Replacements in an antibody Fv against a Symbiobacterium Hsp20 protein

The target is an Hsp20/alpha crystallin family protein from Symbiobacterium: MTKGHHEPPAQRAGPPVDLVRRGDRLVLLASLPGVKPSDLRVSIVGDRQVLLEGTVAYRHPLPRENLSLNERTYGPFSRTVQLPLPVDAGAVAVSFQDGVLAVDMRVRAEAVRLSWQSKEVWGGDRPR

The starting Fv, numbered sequentially along its heavy (H:) and light (L:) chains, with target residues left unprefixed, is: VH: EVQLVESGGGLVQPGGSLRLSCAASGFDIQISSIHWVRQAPGKGLEWVASIFPAHGSISYADSVKGRFTISADTSKNTAYLQMNSLRAEDTAVYYCARGIVRILPYWGQGTLVTVSS VL: DIQMTQSPSSLSASVGDRVTITCRASQSIDDRLAWYQQKPGKAPKLLIYSADNLNSGVPSRFSGSRSGTDFTLTISSLQPEDFATYYCQQGYSKRLTFGQGTKVEIK

Predicted complex (target, then binder):
């Protein structure tokens, strides 16, 4: 079979996510199958965005051209998730288990105008 | 579709200045890393500078620190490389690239800068 | 900065040959190593990321491997379209560095 097309995919910018509110916490869940923890970077950008960056590995021993159906997306990805409420980037708990990333964030009671900033909360195979 | 288009290259005398542009489409440069990588004629690739606007992160190679300034105008989705005090050894094709966790999956086609008398 | 020493600087091979290109890092970089292919007059193209993962659309004759700080790009059966220059690049440091390149010429 031929190698993959260069046509624009119908494309997701990145992994599927859920957001859930639990009282004064906002929890993002991301499906990241095939992502090594060491290849994952998670950042809070400003006070209302989460940036997910990483790579998805193809690990089957047969070549990709043997695929007769290909719905998974492999390679480098970048996705931004807009949060419905501002969060405190300094009050974040992160875990990555069974290919699911959980980012648990404290909701800020009132908006504080800050410089546009970011904080990396996962990098180098662990929470930061 | 992710695209990067460099412009602003040309012929300049030593000691002169030139500003390169990298117009991006299909992604938001505010939340992306943008890199400049150059290649002198017949030579290899040399990383020059990077910017991640949302992080406020900027890095330079030692060979250009103090002479080059990388910047971004996120309202125009465009990155810039201001090159001052140009030298003959700065002669190269300059590429811009979008990085993902310091891997460069997307490249422009480059713009040539020639520094000579 | 992290030095990436690439060898050989050039090689000639016939269609169908197995080609091996080596890249050595001056310190541990984990698996933060990418390989690029560049044809004359064109921008580099990502072939392999994270030391051993093929990028989308890259033929399976390309493979990467790692042993400590030594990284290898292998082309299992060289094709005429593989005539190009190949670069490794470390992404461990925010100051990226490339190997000096390996030019592959087809007889």
């Amino acid at each position: 079979m031929t190698k993959g097309h260069h046509e624009p995919p119908a494309q997701r910018a990145g992994p599927p996510v859920d957001l859930v509110r639990r009282g004064d916490r906002l929890v993002l869940l991301a499906s990241l199958p095939g992502v090594k923890p060491s290849d994952l970077r998670v950042s809070i950008v400003g006070d209302r965005q989460v940036l997910l960056e990483g790579t998805v590995a193809y690990r089957h021993p047969l070549p990709r051209e043997n695929l007769s159906l290909n719905e998974r997306t492999y390679g480098p990805f970048s996705r931004t998730v807009q949060l419905p409420l501002p969060v405190d980037a300094g009050a974040v708990a992160v875990s990555f288990q069974d290919g699911v990333l959980a980012v648990d964030m404290r909701v800020r009671a009132e908006a504080v105008r800050l410089s546009w900033q970011s904080k990396e909360v996962w990098g180098g195979d662990r929470p930061r | 579709e992710v695209q990067l288009v460099e412009s602003g290259g040309g012929l300049v005398q030593p000691g002169g200045s030139l500003r390169l542009s990298c117009a991006a489409s299909g992604f938001d440069i505010q939340i992306s890393s943008i890199h400049w990588v150059r290649q002198a004629p017949g030579k290899g690739l040399e990383w020059v500078a990077s910017i991640f606007p949302a992080h406020g992160s900027i890095s330079y190679a030692d060979s250009v620190k103090g002479r080059f300034t990388i910047s971004a105008d996120t309202s125009k989705n465009t990155a810039y490389l201001q090159m001052n005090s140009l030298r003959a050894e700065d002669t190269a094709v300059y590429y811009c690239a979008r990085g993902i966790v310091r891997i460069l999956p997307y490249w422009g086609q480059g713009t040539l800068v020639t520094v000579s008398s | 900065d992290i030095q990436m020493t690439q060898s050989p600087s050039s090689l000639s091979a016939s269609v169908g040959d197995r080609v091996t290109i080596t890249c050595r890092a001056s310190q541990s970089i984990d698996d933060r190593l990418a390989w690029y292919q560049q044809k004359p007059g064109k921008a580099p193209k990502l072939l392999i990321y994270s030391a051993d993962n093929l990028n989308s659309g890259v033929p399976s004759r390309f493979s990467g491997s790692r042993s400590g700080t030594d990284f290898t790009l292998t082309i299992s059966s060289l094709q005429p379209e593989d005539f190009a220059t190949y670069y490794c690049q470390q992404g461990y440091s925010k100051r990226l560095t490339f190997g000096q390149g390996t030019k592959v010429e087809i007889k």

Every structure and binding outcome here comes from computation rather than experiment.

The mutant H:I100→D + L:R32→K is predicted to impair binding severely. In the starting design, H:I100 of CDR-H3 rests against P76 and F77, and L:R32 of CDR-L1 forms a salt bridge with D39. The mutant cannot be placed reliably on the target. Lysine keeps its charge, whereas aspartate brings charge to a nonpolar patch and is the likelier culprit, though neither is tested alone.

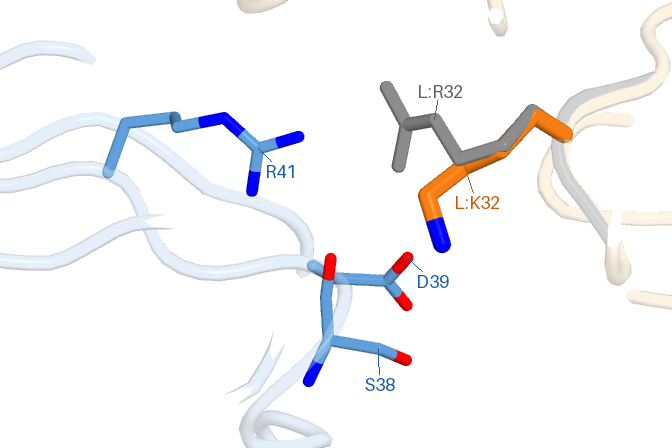
L:R32→K near S38, D39 and R41, overlaid on the earlier pose, with the old side chain gray, the new one orange and the target blue. Here and below, any dashes link polar atoms that lie close in one sampled model; a bond that most other predictions lack is treated as absent in the text.

The H:A54→Q + L:S56→Q mutant's predicted grip is far looser than the current lead's. H:A54 in CDR-H2 only grazes V45 and W116 to S118, while L:S56 in CDR-L2 grazes R64. No dependable binding mode emerges with the longer, polar glutamines, so the cause is unclear.

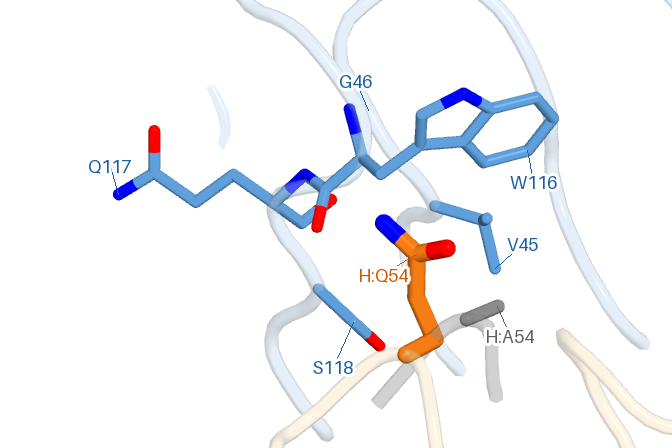
H:A54→Q beside V45, W116, Q117 and S118.

Were the binder to take on L:Y49→L, the expected result would be improved binding. This framework tyrosine lies across T55, V56, G75 and P76, hydrogen bonding to the V56 and G75 backbones. Leucine keeps only the T55 contact, which hardly explains a gain. The benefit may lie elsewhere, as H:H55 gains a hydrogen bond to S43 and L:R32 escapes the like charge of R41. This mutant becomes the current lead.

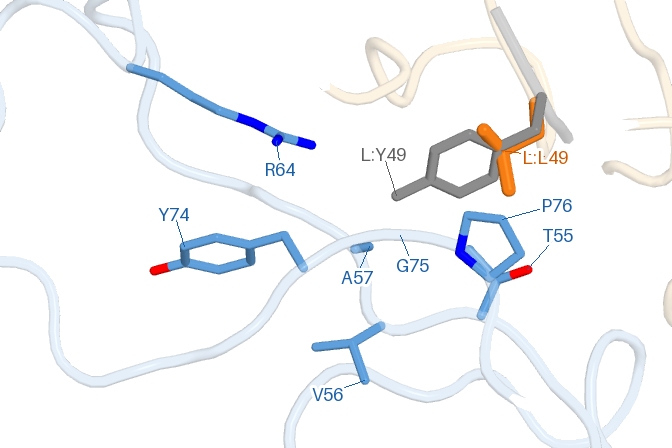
L:Y49→L beside T55, V56, G75 and P76.

After H:I100→M, the binder shows a large loss in predicted affinity. The isoleucine sits against P76, and with methionine no reliable complex is found. Since methionine is also nonpolar, this site seems to need isoleucine's compact, branched shape.

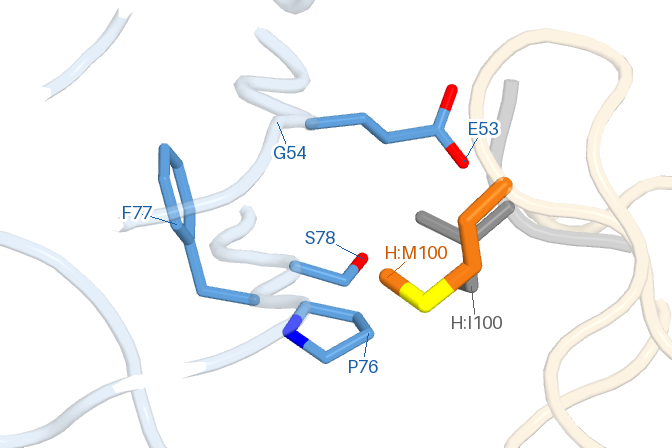
H:I100→M near P76, F77 and S78.

When H:I31→F + L:D31→N + L:N53→T + L:L54→P is introduced, the modelled complex is about as tight as before. In CDR-H1, H:F31 reaches beyond V45 to Q49 and T80. L:N31 exchanges a salt bridge with K36 for hydrogen bonds to S38 and D39. In CDR-L2, L:T53 preserves the contacts with A57 and the Y58 backbone, while L:P54 trades a backbone hydrogen bond to R64 for packing against Y58 and R64. The binder shifts, gains and losses apparently cancel, and the current lead stays.

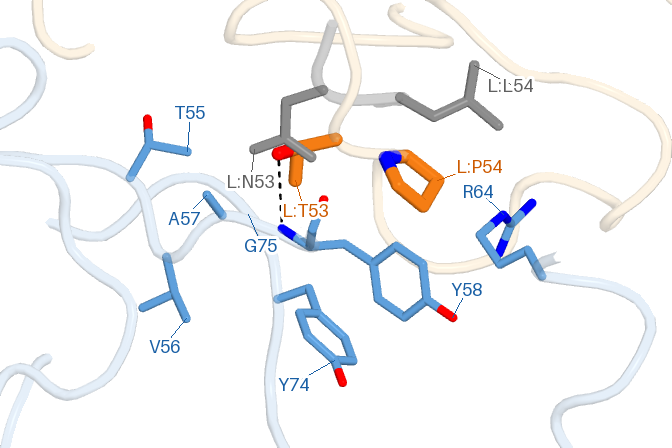
L:N53→T + L:L54→P near A57, Y58 and R64.

Relative to the current lead, H:I31→F + L:D31→N makes the predicted interaction neither stronger nor weaker. The phenyl ring again spans V45, Q49 and T80, and L:N31 bonds to D39 at the expense of the K36 salt bridge. The similar outcome suggests that the CDR-L2 pair omitted here has little net effect.

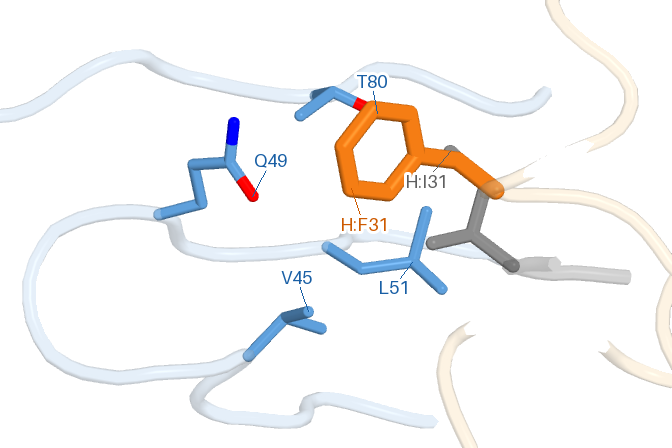
H:I31→F among V45, Q49, L51 and T80.

The mutant H:V101→L + L:N53→S is predicted to impair binding. In CDR-H3, leucine extends valine's contacts with D39 and E53 to R41 and G54. Serine stays against A57 but hydrogen bonds to R59 instead of the Y58 backbone. The binder moves and H:H55 loses its bond to S43, so the wider contact may come at a cost elsewhere. Neither replacement is kept.

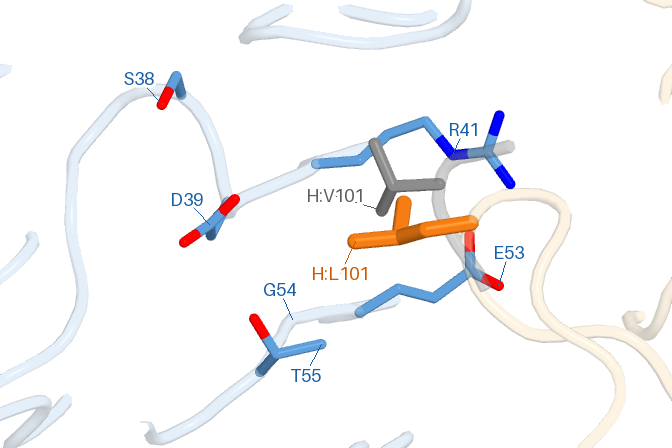
H:V101→L near D39, R41, E53 and G54.

The H:V101→A + L:D52→W + L:N53→Y + L:Y92→K mutant's computed grip is looser than the current lead's. H:A101 gives up D39 but gains a backbone hydrogen bond to E53. L:W52 forfeits a salt bridge with R59 and only brushes K36. L:Y53 lies against K36, A57 and R59 without the bond to Y58. In CDR-L3, L:K92 swaps a faint contact with D125 for one with R41. Lost polar pairings plausibly contribute, but the four effects cannot be separated.

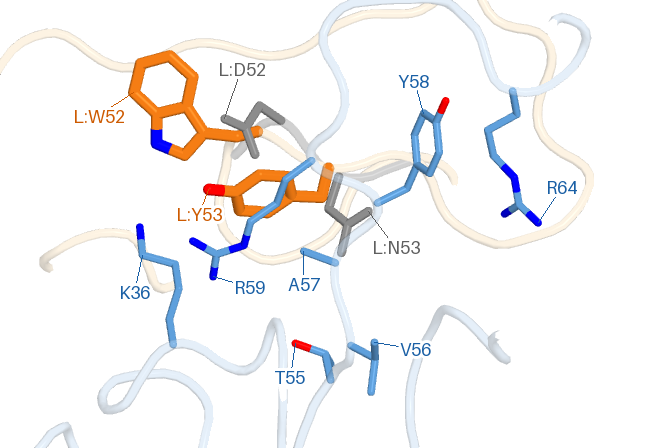
L:N53→Y + L:D52→W near K36, A57, Y58 and R59.

Were the binder to take on L:S56→W, essentially no change in binding would be expected. Where serine skims R64, tryptophan covers R64, L67, N70 and Y74. However, the H:H55 bond to S43 and the H:R102 salt bridge with D125 disappear, perhaps offsetting the added surface. The current lead keeps its serine.

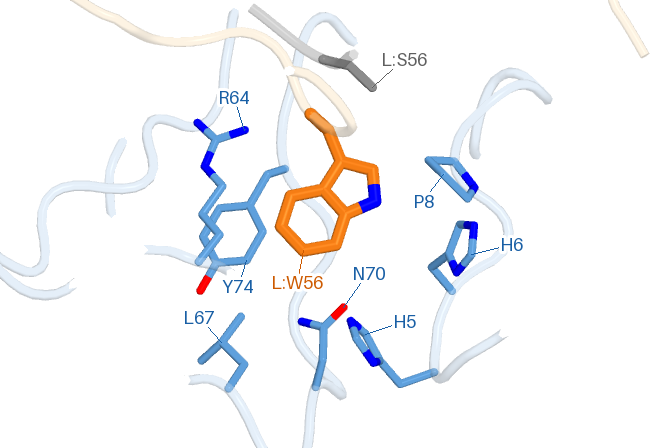
L:S56→W against R64, L67, N70 and Y74.

After H:F52→I, the binder shows lower predicted affinity than the current lead. This CDR-H2 phenylalanine lightly meets R41, L51 and E53, whereas isoleucine reaches only R41. The bonds to S43 and D125 go here too, without any new packing. The broad ring may help seat the loop on the target's strands.

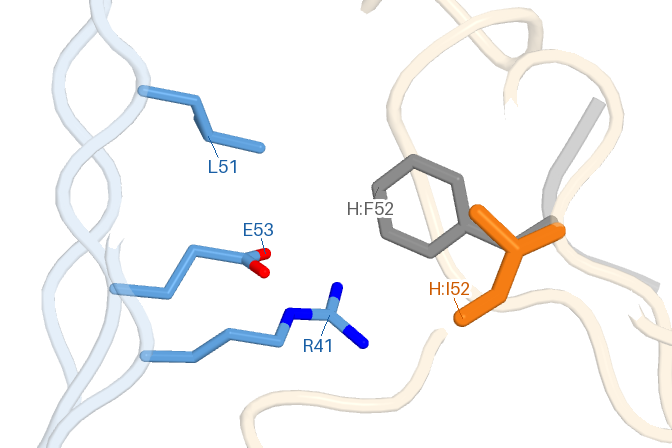
H:F52→I near R41, L51 and E53.

When H:F52→E + H:A54→L + L:D31→E + L:L49→Y is introduced, the modelled complex is weaker. H:E52 forms a salt bridge with R41, H:L54 settles against V45 and S118, and L:Y49 recovers its bonds to the V56 and G75 backbones. But L:E31 leaves K36 for a hydrogen bond to S38, placing its charge near the acidic D39, and the binder shifts. That repulsion and the missing H:F52 ring are both possible causes. The current lead stands.

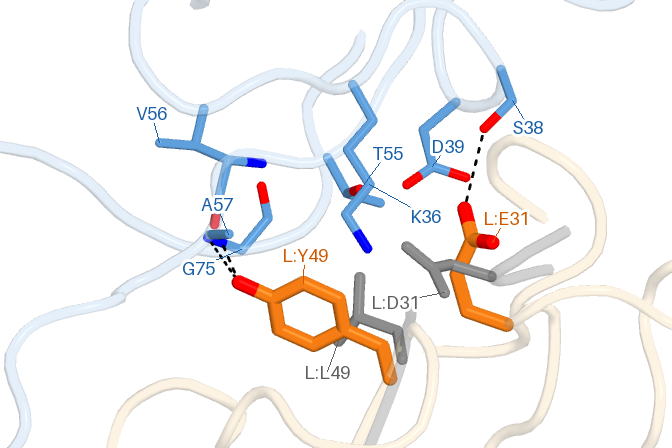
L:L49→Y + L:D31→E with S38, D39, T55, V56 and G75.

Relative to the current lead, H:I31→T + L:N55→L makes the predicted interaction stronger. Threonine replaces isoleucine's firm contact with V45 by light contacts with V45, Q49, L51 and T80, a mixed surface that may suit a small, partly polar residue. In CDR-L2, where asparagine only skims R64 and P76, leucine nestles against P9 and P76. This nonpolar packing could explain the gain, although neither replacement is isolated. Both pass into the current lead.

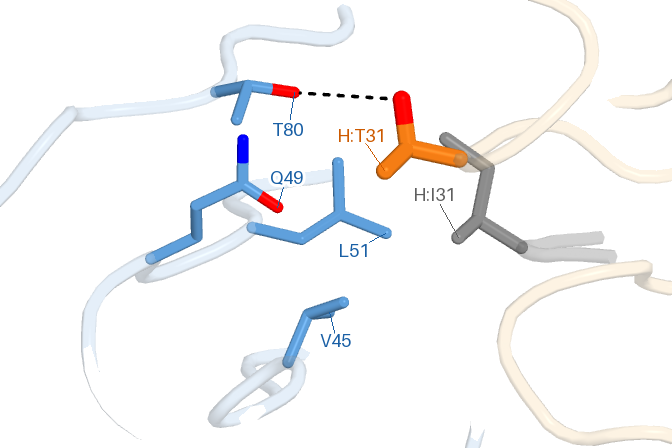
H:I31→T among V45, Q49, L51 and T80.

The mutant H:V101→M + L:R32→K + L:L49→Y + L:K94→S is predicted to improve binding. Flexible H:M101 keeps D39, R41 and E53, reaches G54 and T55, and hydrogen bonds through its backbone to R126. L:K32 retains the D39 salt bridge and lies against R126 despite their like charges. L:Y49 regains its bonds to V56 and G75. In CDR-L3, L:S94 bonds to the R128 backbone, where lysine had no lasting partner. The binder shifts and engages the target's C-terminal tail, a plausible shared source of the gain. All four are carried forward.

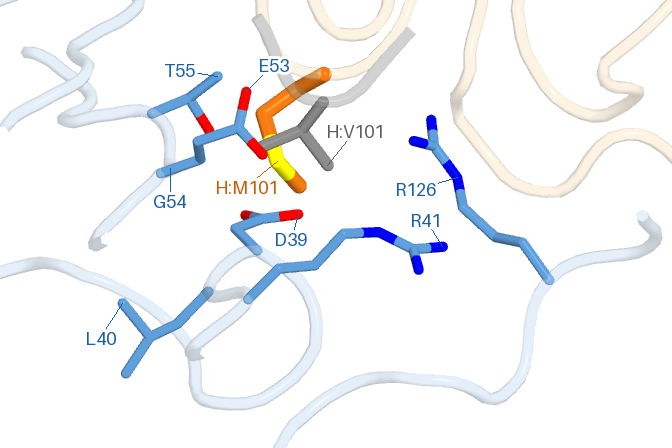
H:V101→M with D39, R41, E53, G54, T55 and R126.

The L:N53→Y mutant's predicted grip is looser than the current lead's. Both residues touch A57, so the ring gains no new partner. Meanwhile H:M101 and H:R102 lose their hydrogen bonds to R126 and P127, suggesting that the replacement indirectly unsettles the hold on the tail. Asparagine stays.

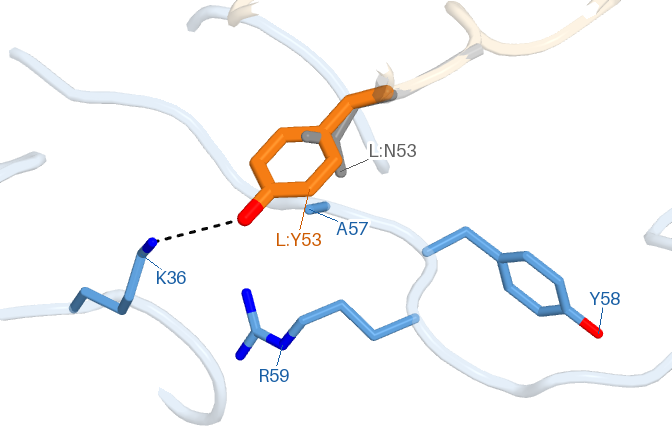
L:N53→Y near K36, A57, Y58 and R59.

The best design overall carries H:I31→T + H:V101→M + L:R32→K + L:N55→L + L:K94→S, with L:Y49 restored. It has a confidently modelled interface and is predicted to bind far better than the starting Fv: VH: EVQLVESGGGLVQPGGSLRLSCAASGFDIQTSSIHWVRQAPGKGLEWVASIFPAHGSISYADSVKGRFTISADTSKNTAYLQMNSLRAEDTAVYYCARGIMRILPYWGQGTLVTVSS VL: DIQMTQSPSSLSASVGDRVTITCRASQSIDDKLAWYQQKPGKAPKLLIYSADNLLSGVPSRFSGSRSGTDFTLTISSLQPEDFATYYCQQGYSSRLTFGQGTKVEIK

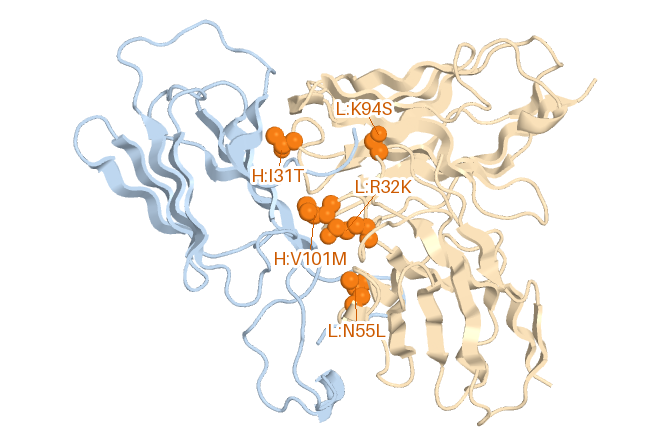
The final complex, with the target pale blue, the binder pale orange and side chains that differ from the start as orange spheres.

Against this target, the predictions favor a branched isoleucine at H:100 on P76 to S78 and an aromatic ring at H:52 over L51 and E53. They also favor complementary charges, with L:D31 facing K36, a basic residue at L:32 facing D39, and L:D52 facing R59. With evidence only from combined replacements, they support a small threonine at H:31 by V45 and T80, a long methionine at H:101, leucine at L:55, and serine at L:94 bonding to the tail. The choice at L:49 depends on context, with leucine preferred in the starting background and tyrosine present in the best design.

The predictions argue against methionine at H:100 and probably aspartate too, against removing the H:52 ring, and against tyrosine at L:53. Extra bulk at H:31 or L:56 brings no computed gain in these mutants, so a larger contact is worth judging by what the rest of the interface gives up for it.